The binder covered a largely hydrophobic surface on an ATPase from Desulfofustis sp., where a helix, several strands and their neighbouring loops came together. The binder itself was a helical protein of 81 residues. Every structure here was computed, and every effect on binding came from a calculated score rather than an experiment.

Target: MESNNLEKLVEELKTITPFKDFTEVGDVVLIASEQPRLILYAKVISVERDPSKKEEWWHIGLTFLTVPLQNVIWTLRTAQMTGQEIFTMGGEKRFFQAVVIGTETPLAPDSPQGRKTSRQKGSLKRIK

Starting binder: QSEEKLRRMIIRIIKFQQKFLQAVDNNSDEEDIKKAFQQQFNAAKKIVDEDEDEDEEVREYLYTLLQGFPVLFILFLKDKQ

Modelled complex:
């Protein structure tokens, strides 16, 4: 019987994980696969659009956070690299989404967007 | 069934990893990072250590999943040094 084990796992992961809606260099991504059953993290080293494709395809340089570290390049569509869909690679289902590091401020009263947003504009430099 | 039990264990472990990741950022000093790691890793490891219901292959997988903690910890320490 075909199972939806990865889909069920991803559904639950999304309830406990502060995922990002976008992926950029310096992010840590959670990667899950059904076969082999793996969950690991990788650091995004590069993101480059494939200009030869009409759809938004990206070449994503990744360092898998394993022992030893492994460098790979994955080519994914925007929906795949942002966790909007589970995709197949080599015939096996995979999920990929960047996770928030540190506190992503919930919409709390003491930190409305407008008071401190100029300070947050430099946050891309912080994640290197 | 056994797949649901495994998924539940995986989610419990990942939840501790996410608590560690949410407790640290680029402004955290080394002591805060170490404290957060020790707290969350020890909690996750205790769950795996105390689980008597899983077979050897599943337990080996769960210990492999726990190894994500030390790698994340080292990543943040490298950024501080």
């Amino acid at each position: 019987m075909e199972s939806n084990n990865l889909e069920k796992l991803v559904e639950e992961l999304k309830t406990i994980t502060p995922f990002k809606d976008f992926t950029e260099v310096g992010d840590v991504v959670l990667i899950a696969s059904e076969q082999p059953r793996l969950i690991l993290y990788a650091k995004v080293i590069s993101v480059e659009r494939d200009p030869s494709k009409k759809e938004e395809w990206w070449h994503i340089g990744l360092t898998f956070l394993t022992v030893p570290l492994q460098n790979v390049i994955w080519t994914l569509r925007t929906a795949q690299m942002t966790g909007q869909e589970i995709f197949t690679m080599g015939g096996e289902k995979r999920f990929f989404q960047a996770v928030v590091i540190g506190t992503e401020t919930p919409l709390a009263p003491d930190s409305p967007q407008g008071r401190k947003t100029s300070r947050q504009k430099g946050s891309l430099k912080r994640i290197k | 069934q056994s797949e649901e039990k495994l998924r539940r264990m995986i989610i419990r472990i990942i939840k501790f990893q996410q608590k560690f990741l949410q407790a640290v950022d680029n402004n955290s000093d080394e002591e805060d990072i170490k404290k957060a790691f020790q707290q969350q890793f020890n909690a996750a490891k205790k769950i795996v250590d105390e689980d008597e219901d899983e077979d050897e292959e599943v337990r080996e997988y769960l210990y492999t999943l726990l190894q994500g903690f030390p790698v994340l910890f080292i990543l943040f320490l490298k950024d501080k040094q």

Each variant was made from, and compared with, the best design so far, which we will call the parent sequence.

## Leu6 and Asn26

We began with alanine in place of Leu6, which packed on target Arg37 from the binder's first helix, and glycine in place of Asn26, a loop residue with no steady partner. The pair was predicted to be deleterious. Alanine hardly reached Arg37, so lost packing may have contributed, as may a looser loop.

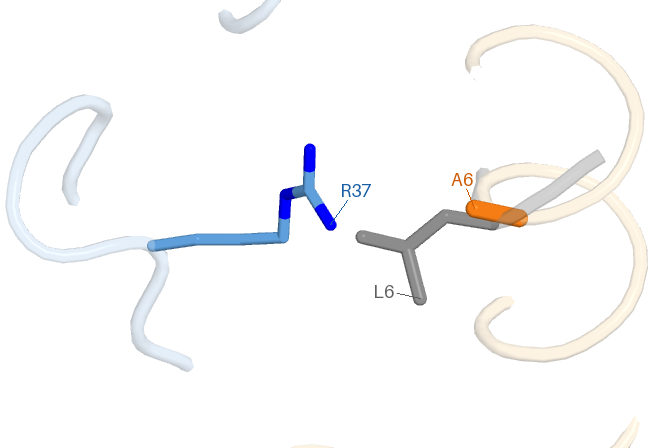
Alanine in place of Leu6, near target Arg37, with the old side chain gray, the new one orange and the target blue. Only one of the repeated predictions is pictured each time, with dashes for its possible hydrogen bonds; the text follows the consensus of the predictions, so the two can differ.

## Glu3 and Gln22

Next came phenylalanine in place of Glu3 and isoleucine in place of Gln22. Glu3 had hydrogen-bonded to target Asn5 and formed a salt bridge with Arg37, while Gln22 lay against target Pro18. By the model, this variant was far less likely to bind. It could not be placed reliably, perhaps because phenylalanine could supply neither polar interaction.

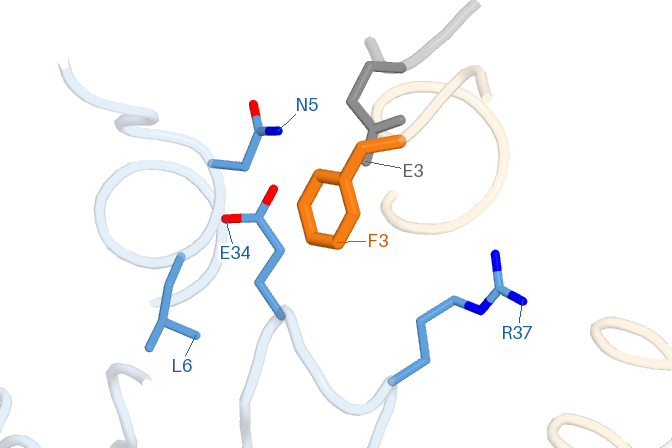
Phenylalanine in place of Glu3, with target Asn5 and Arg37.

## Gln18 and Leu72

Two neighbours of target Tyr41 changed together: histidine in place of Gln18, which hydrogen-bonded to it, and glutamate in place of Leu72, which packed on it from the third helix. The result was far inferior by the score. The binder shifted, histidine bonded to the backbone of target Ile16 instead, and glutamate found no lasting partner. A charge probably suited this hydrophobic patch poorly.

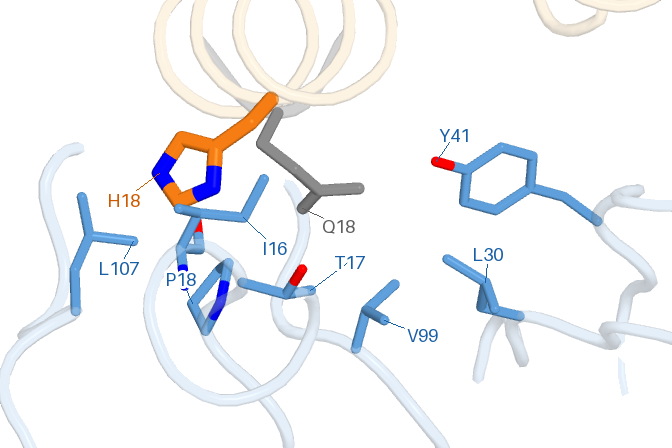
Histidine in place of Gln18, with target Ile16, Thr17, Pro18 and Tyr41.

## Ile11 and Asp25

This variant carried phenylalanine in place of Ile11, which nestled among target Leu9, Glu12, Leu13 and Ile16, and proline in place of Asp25, which grazed target Gly102 and Arg126. The edits were predicted to be strongly deleterious. No dependable arrangement emerged; the ring may have been too bulky, or proline may have distorted the loop.

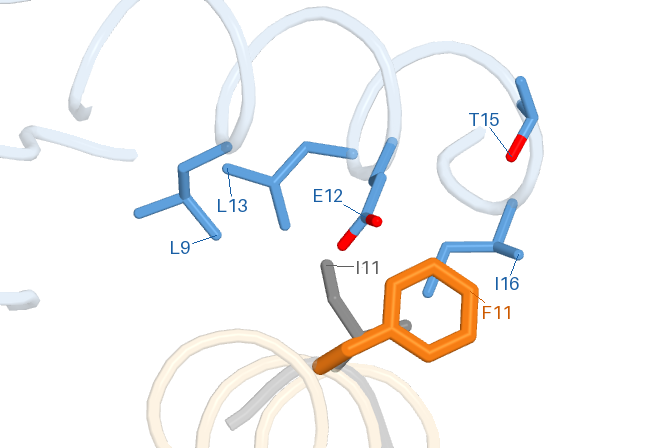
Phenylalanine in place of Ile11, among target Leu9, Glu12, Leu13 and Ile16.

## Asn26 and Leu72

Glutamine in place of the unengaged Asn26 accompanied lysine in place of Leu72, the partner of target Tyr41. The model rated this variant much less likely to bind and left its position uncertain. Like glutamate, lysine plausibly brought a charge where nonpolar packing was preferred.

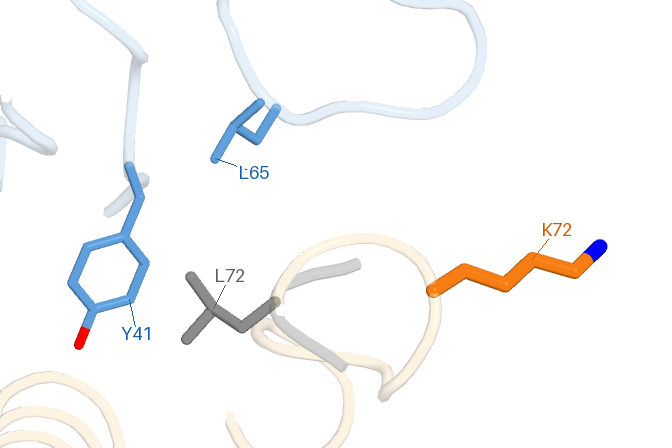
Lysine in place of Leu72, laid onto the earlier pose, with target Tyr41 and Leu65.

## Phe76 and Asp79

Further along the third helix came tryptophan in place of Phe76, which rested on target Ile101, and alanine in place of Asp79, which brushed target Lys43. By the score, this was inferior. Neither new residue held a contact, suggesting that the larger ring could not fit as phenylalanine had.

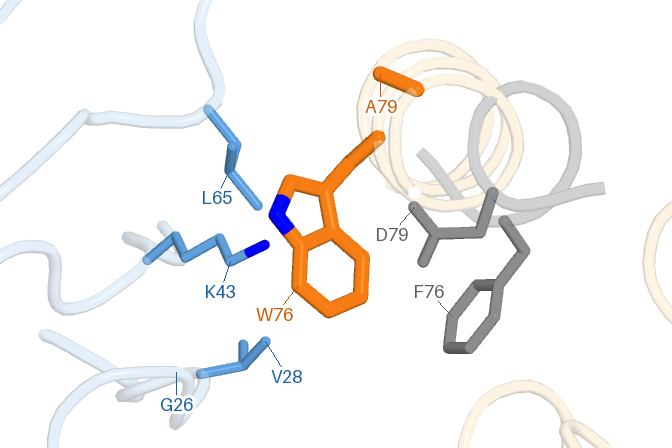
Tryptophan in place of Phe76 and alanine in place of Asp79, near target Val28 and Lys43, with the old binder laid onto the new pose.

## Leu6 and Ile10

Here we had lysine in place of Leu6, which packed on target Arg37, and arginine in place of Ile10, which lightly touched target Leu9, Arg37 and Ile39. The predicted effect was severely deleterious. The complex was left unresolved, possibly because Arg37 repelled the two positive charges.

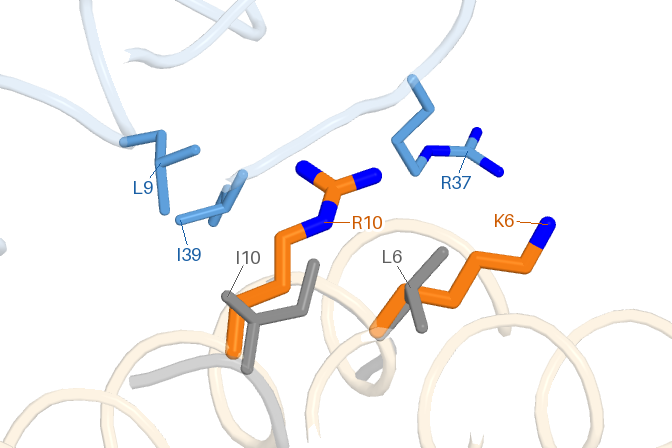
Lysine in place of Leu6 and arginine in place of Ile10, laid onto the earlier pose, with target Leu9, Arg37 and Ile39.

## Ile11 and Asn26

Tyrosine in place of Ile11, against the target's helix, came with tryptophan in place of the contact-free Asn26. This variant was far less likely to bind, by the model. Again no trustworthy placement appeared, consistent with too little room for a ring at position 11.

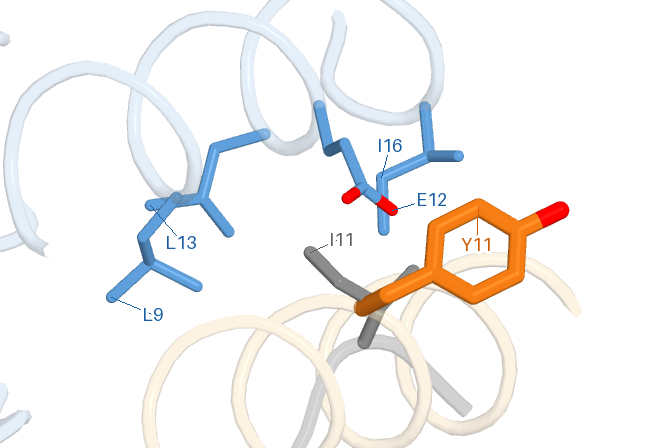
Tyrosine in place of Ile11, laid onto the earlier pose, with target Leu9, Glu12, Leu13 and Ile16.

## Tyr61 and Val71

The third helix received phenylalanine in place of Tyr61, which packed on target Arg37, and leucine in place of Val71, which packed on target Leu65. Together they were predicted to be beneficial, and this became the parent sequence. Phe61 spread across target Arg37, Leu38 and Ile39, while Leu71 reached target Leu65, Thr66 and Val67. Broader hydrophobic contact was the likely reason, though neither edit was tested alone.

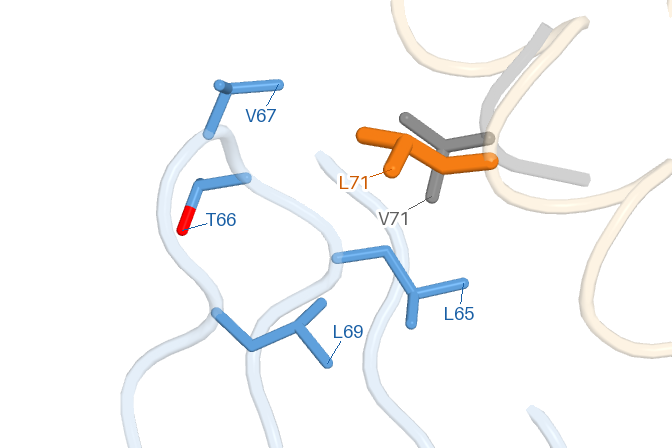
Leucine in place of Val71, with target Leu65, Thr66 and Val67.

## Lys15 and Leu72

Then came glycine in place of Lys15, which leaned on target Ile16, and threonine in place of Leu72, now touching target Tyr41 and Leu65. The variant was greatly inferior by the score. Threonine bonded to the backbone of target Leu65 but lost Tyr41, and glycine scarcely met Ile16. One hydrogen bond apparently could not repay the lost packing, and glycine may also have weakened the helix.

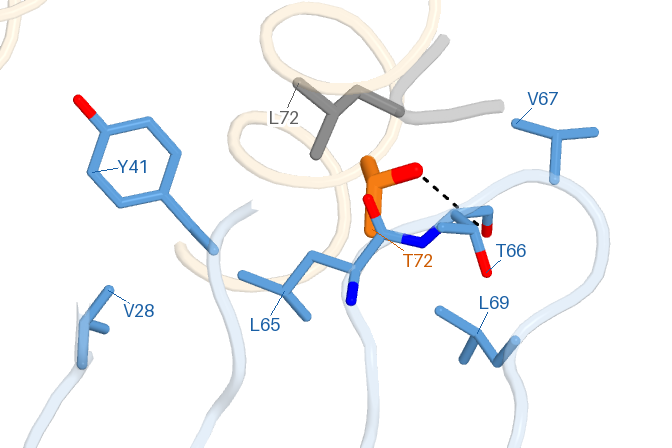
Threonine in place of Leu72, with target Tyr41 and Leu65.

## Glu30 and Asp79

Proline in place of Glu30, which had no regular target contact in the second helix, was paired with glutamate in place of Asp79, just within reach of target Lys43. The change was predicted to be neutral, and the parent sequence stayed. The longer glutamate formed a salt bridge with Lys43, perhaps too exposed to water to add much.

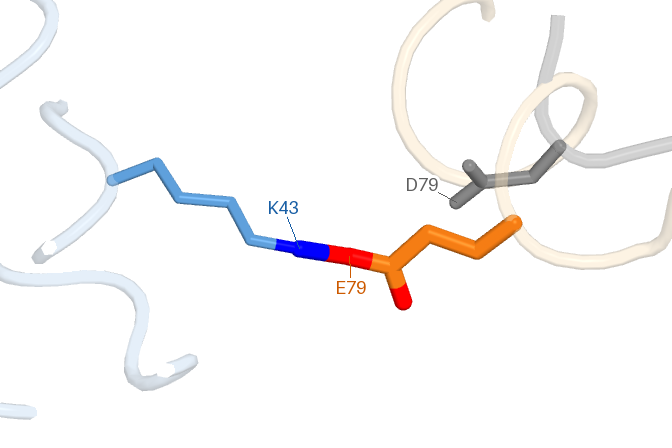
Glutamate in place of Asp79, with target Lys43.

## Arg7 and Leu21

This variant had glutamine in place of Arg7 and alanine in place of Leu21. Arg7 had lain along target Lys8 and Leu9 and formed a salt bridge with Glu12; Leu21 had packed on target Tyr41 and Ile101. Binding became much less likely, by the model. No convincing complex was found, presumably because anchors at both ends of the first helix were weakened.

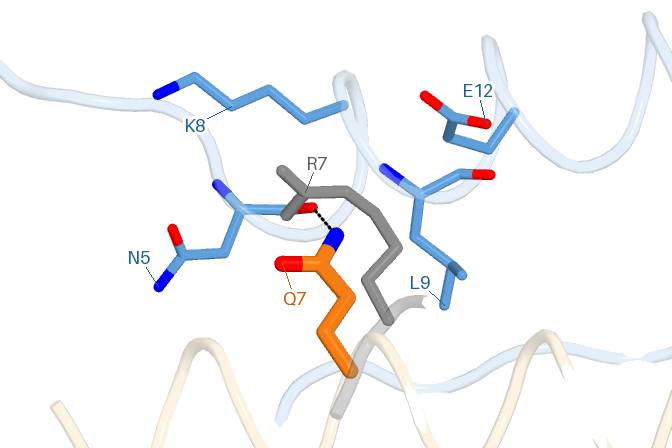
Glutamine in place of Arg7, with target Lys8, Leu9 and Glu12.

## Gln22 and Leu71

Isoleucine in place of Gln22, which met target Pro18 and Thr103, joined aspartate in place of Leu71, which covered target Leu65, Thr66 and Val67. These edits were predicted to be highly deleterious. Isoleucine lost its partners, and aspartate kept only Leu65, probably being too short and charged for that loop.

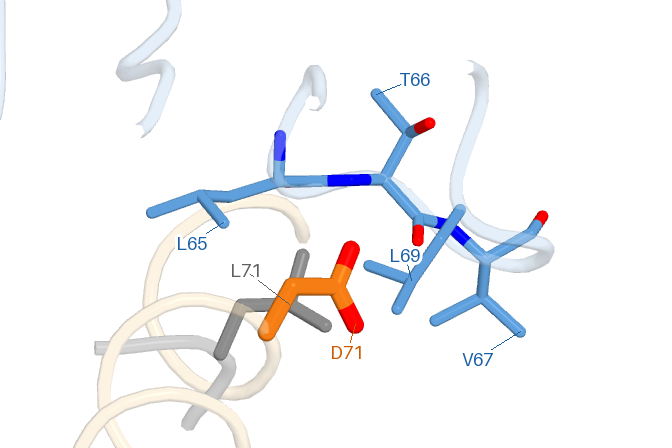
Aspartate in place of Leu71, with target Leu65, Thr66 and Val67.

## Ser28 and Gly68

Neither old residue had a steady target contact when we saw lysine in place of Ser28, in a loop, and glutamine in place of Gly68, in the third helix. The variant was superior by the score and became the parent sequence. Lys28 stayed unengaged, but Gln68 packed on target Leu40 and Tyr41 and hydrogen-bonded to the backbones of target Tyr41 and Leu65. Filling that gap probably explained the gain, although the edits were not separated.

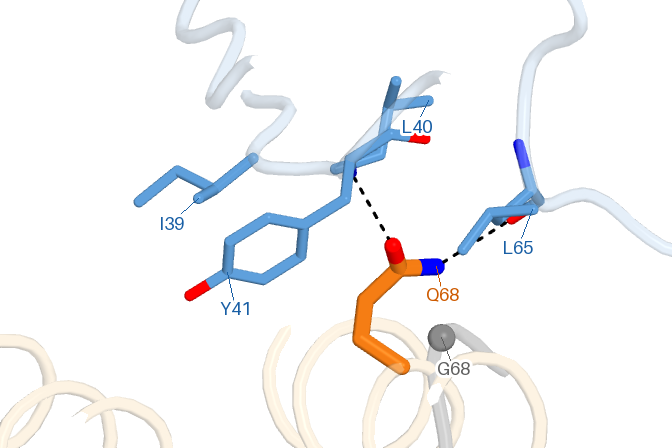
Glutamine in place of Gly68, with target Leu40, Tyr41 and Leu65.

## Asn26 and Leu72

Arginine in place of Asn26, still without a partner, came with proline in place of Leu72, against target Tyr41 and Leu65. By the model, the variant was far less likely to bind. The binder moved, proline made no stable contact, and Gln68 lost both backbone hydrogen bonds. Proline probably disturbed the helix besides removing leucine's packing.

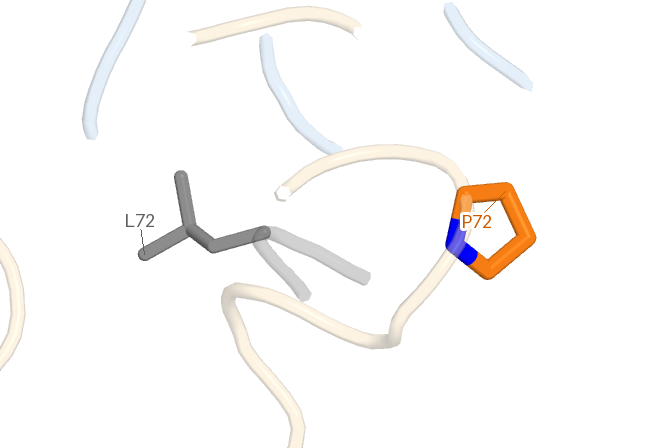
Proline in place of Leu72, with the old binder laid onto the new pose and no target residue near enough to draw.

## Ile10 and Val58

Threonine in place of Ile10, which now packed on target Ile39, was combined with aspartate in place of Val58, which had no consistent contact. The predicted effect was neutral, so neither was kept. Threonine only skimmed Ile39, while aspartate formed a salt bridge with target Arg37; the loss and gain may have cancelled.

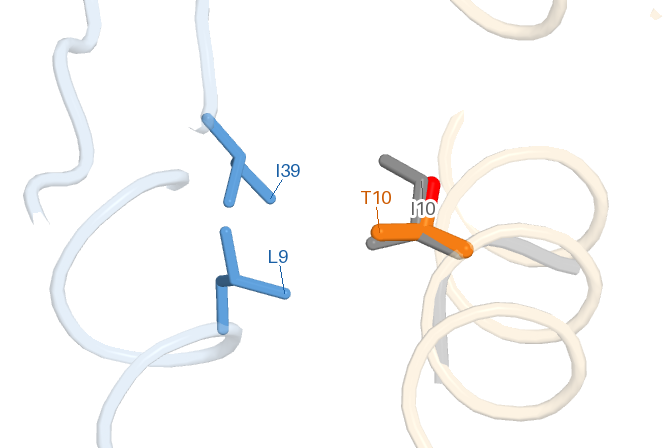
Threonine in place of Ile10, with target Leu9 and Ile39.

## What the predictions favored

The best design carried Lys28, Phe61, Gln68 and Leu71. It was far superior to the start by the score, with a confidently modelled interface.

Final binder: QSEEKLRRMIIRIIKFQQKFLQAVDNNKDEEDIKKAFQQQFNAAKKIVDEDEDEDEEVREFLYTLLQQFPLLFILFLKDKQ

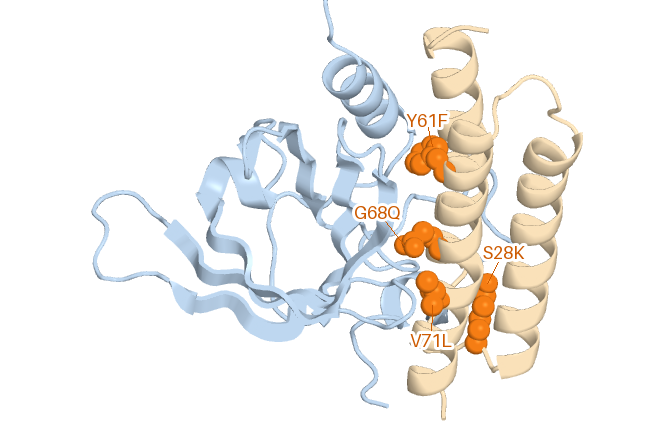
The final complex, with the target pale blue, the binder pale orange and the changed side chains as orange spheres.

Because edits came in pairs, each preference remained an inference. On the binder's first helix, the predictions favored Arg7 opposite target Glu12, a compact aliphatic residue at 11 against the target's helix, Gln17 and Gln18 bonding to target Tyr41, and leucines at 6 and 21. On the third, they favored phenylalanine at 61 over target Arg37 to Ile39, leucines at 71 and 72 around target Leu65, and phenylalanine at 76 on target Ile101. Between these, glutamine at 68 could reach the target's backbone.

New salt bridges came with no net predicted gain. The predictions argued against rings at binder position 11, positive charges near target Arg37, aspartate at binder position 71, and charged, small polar or helix-breaking residues at 72.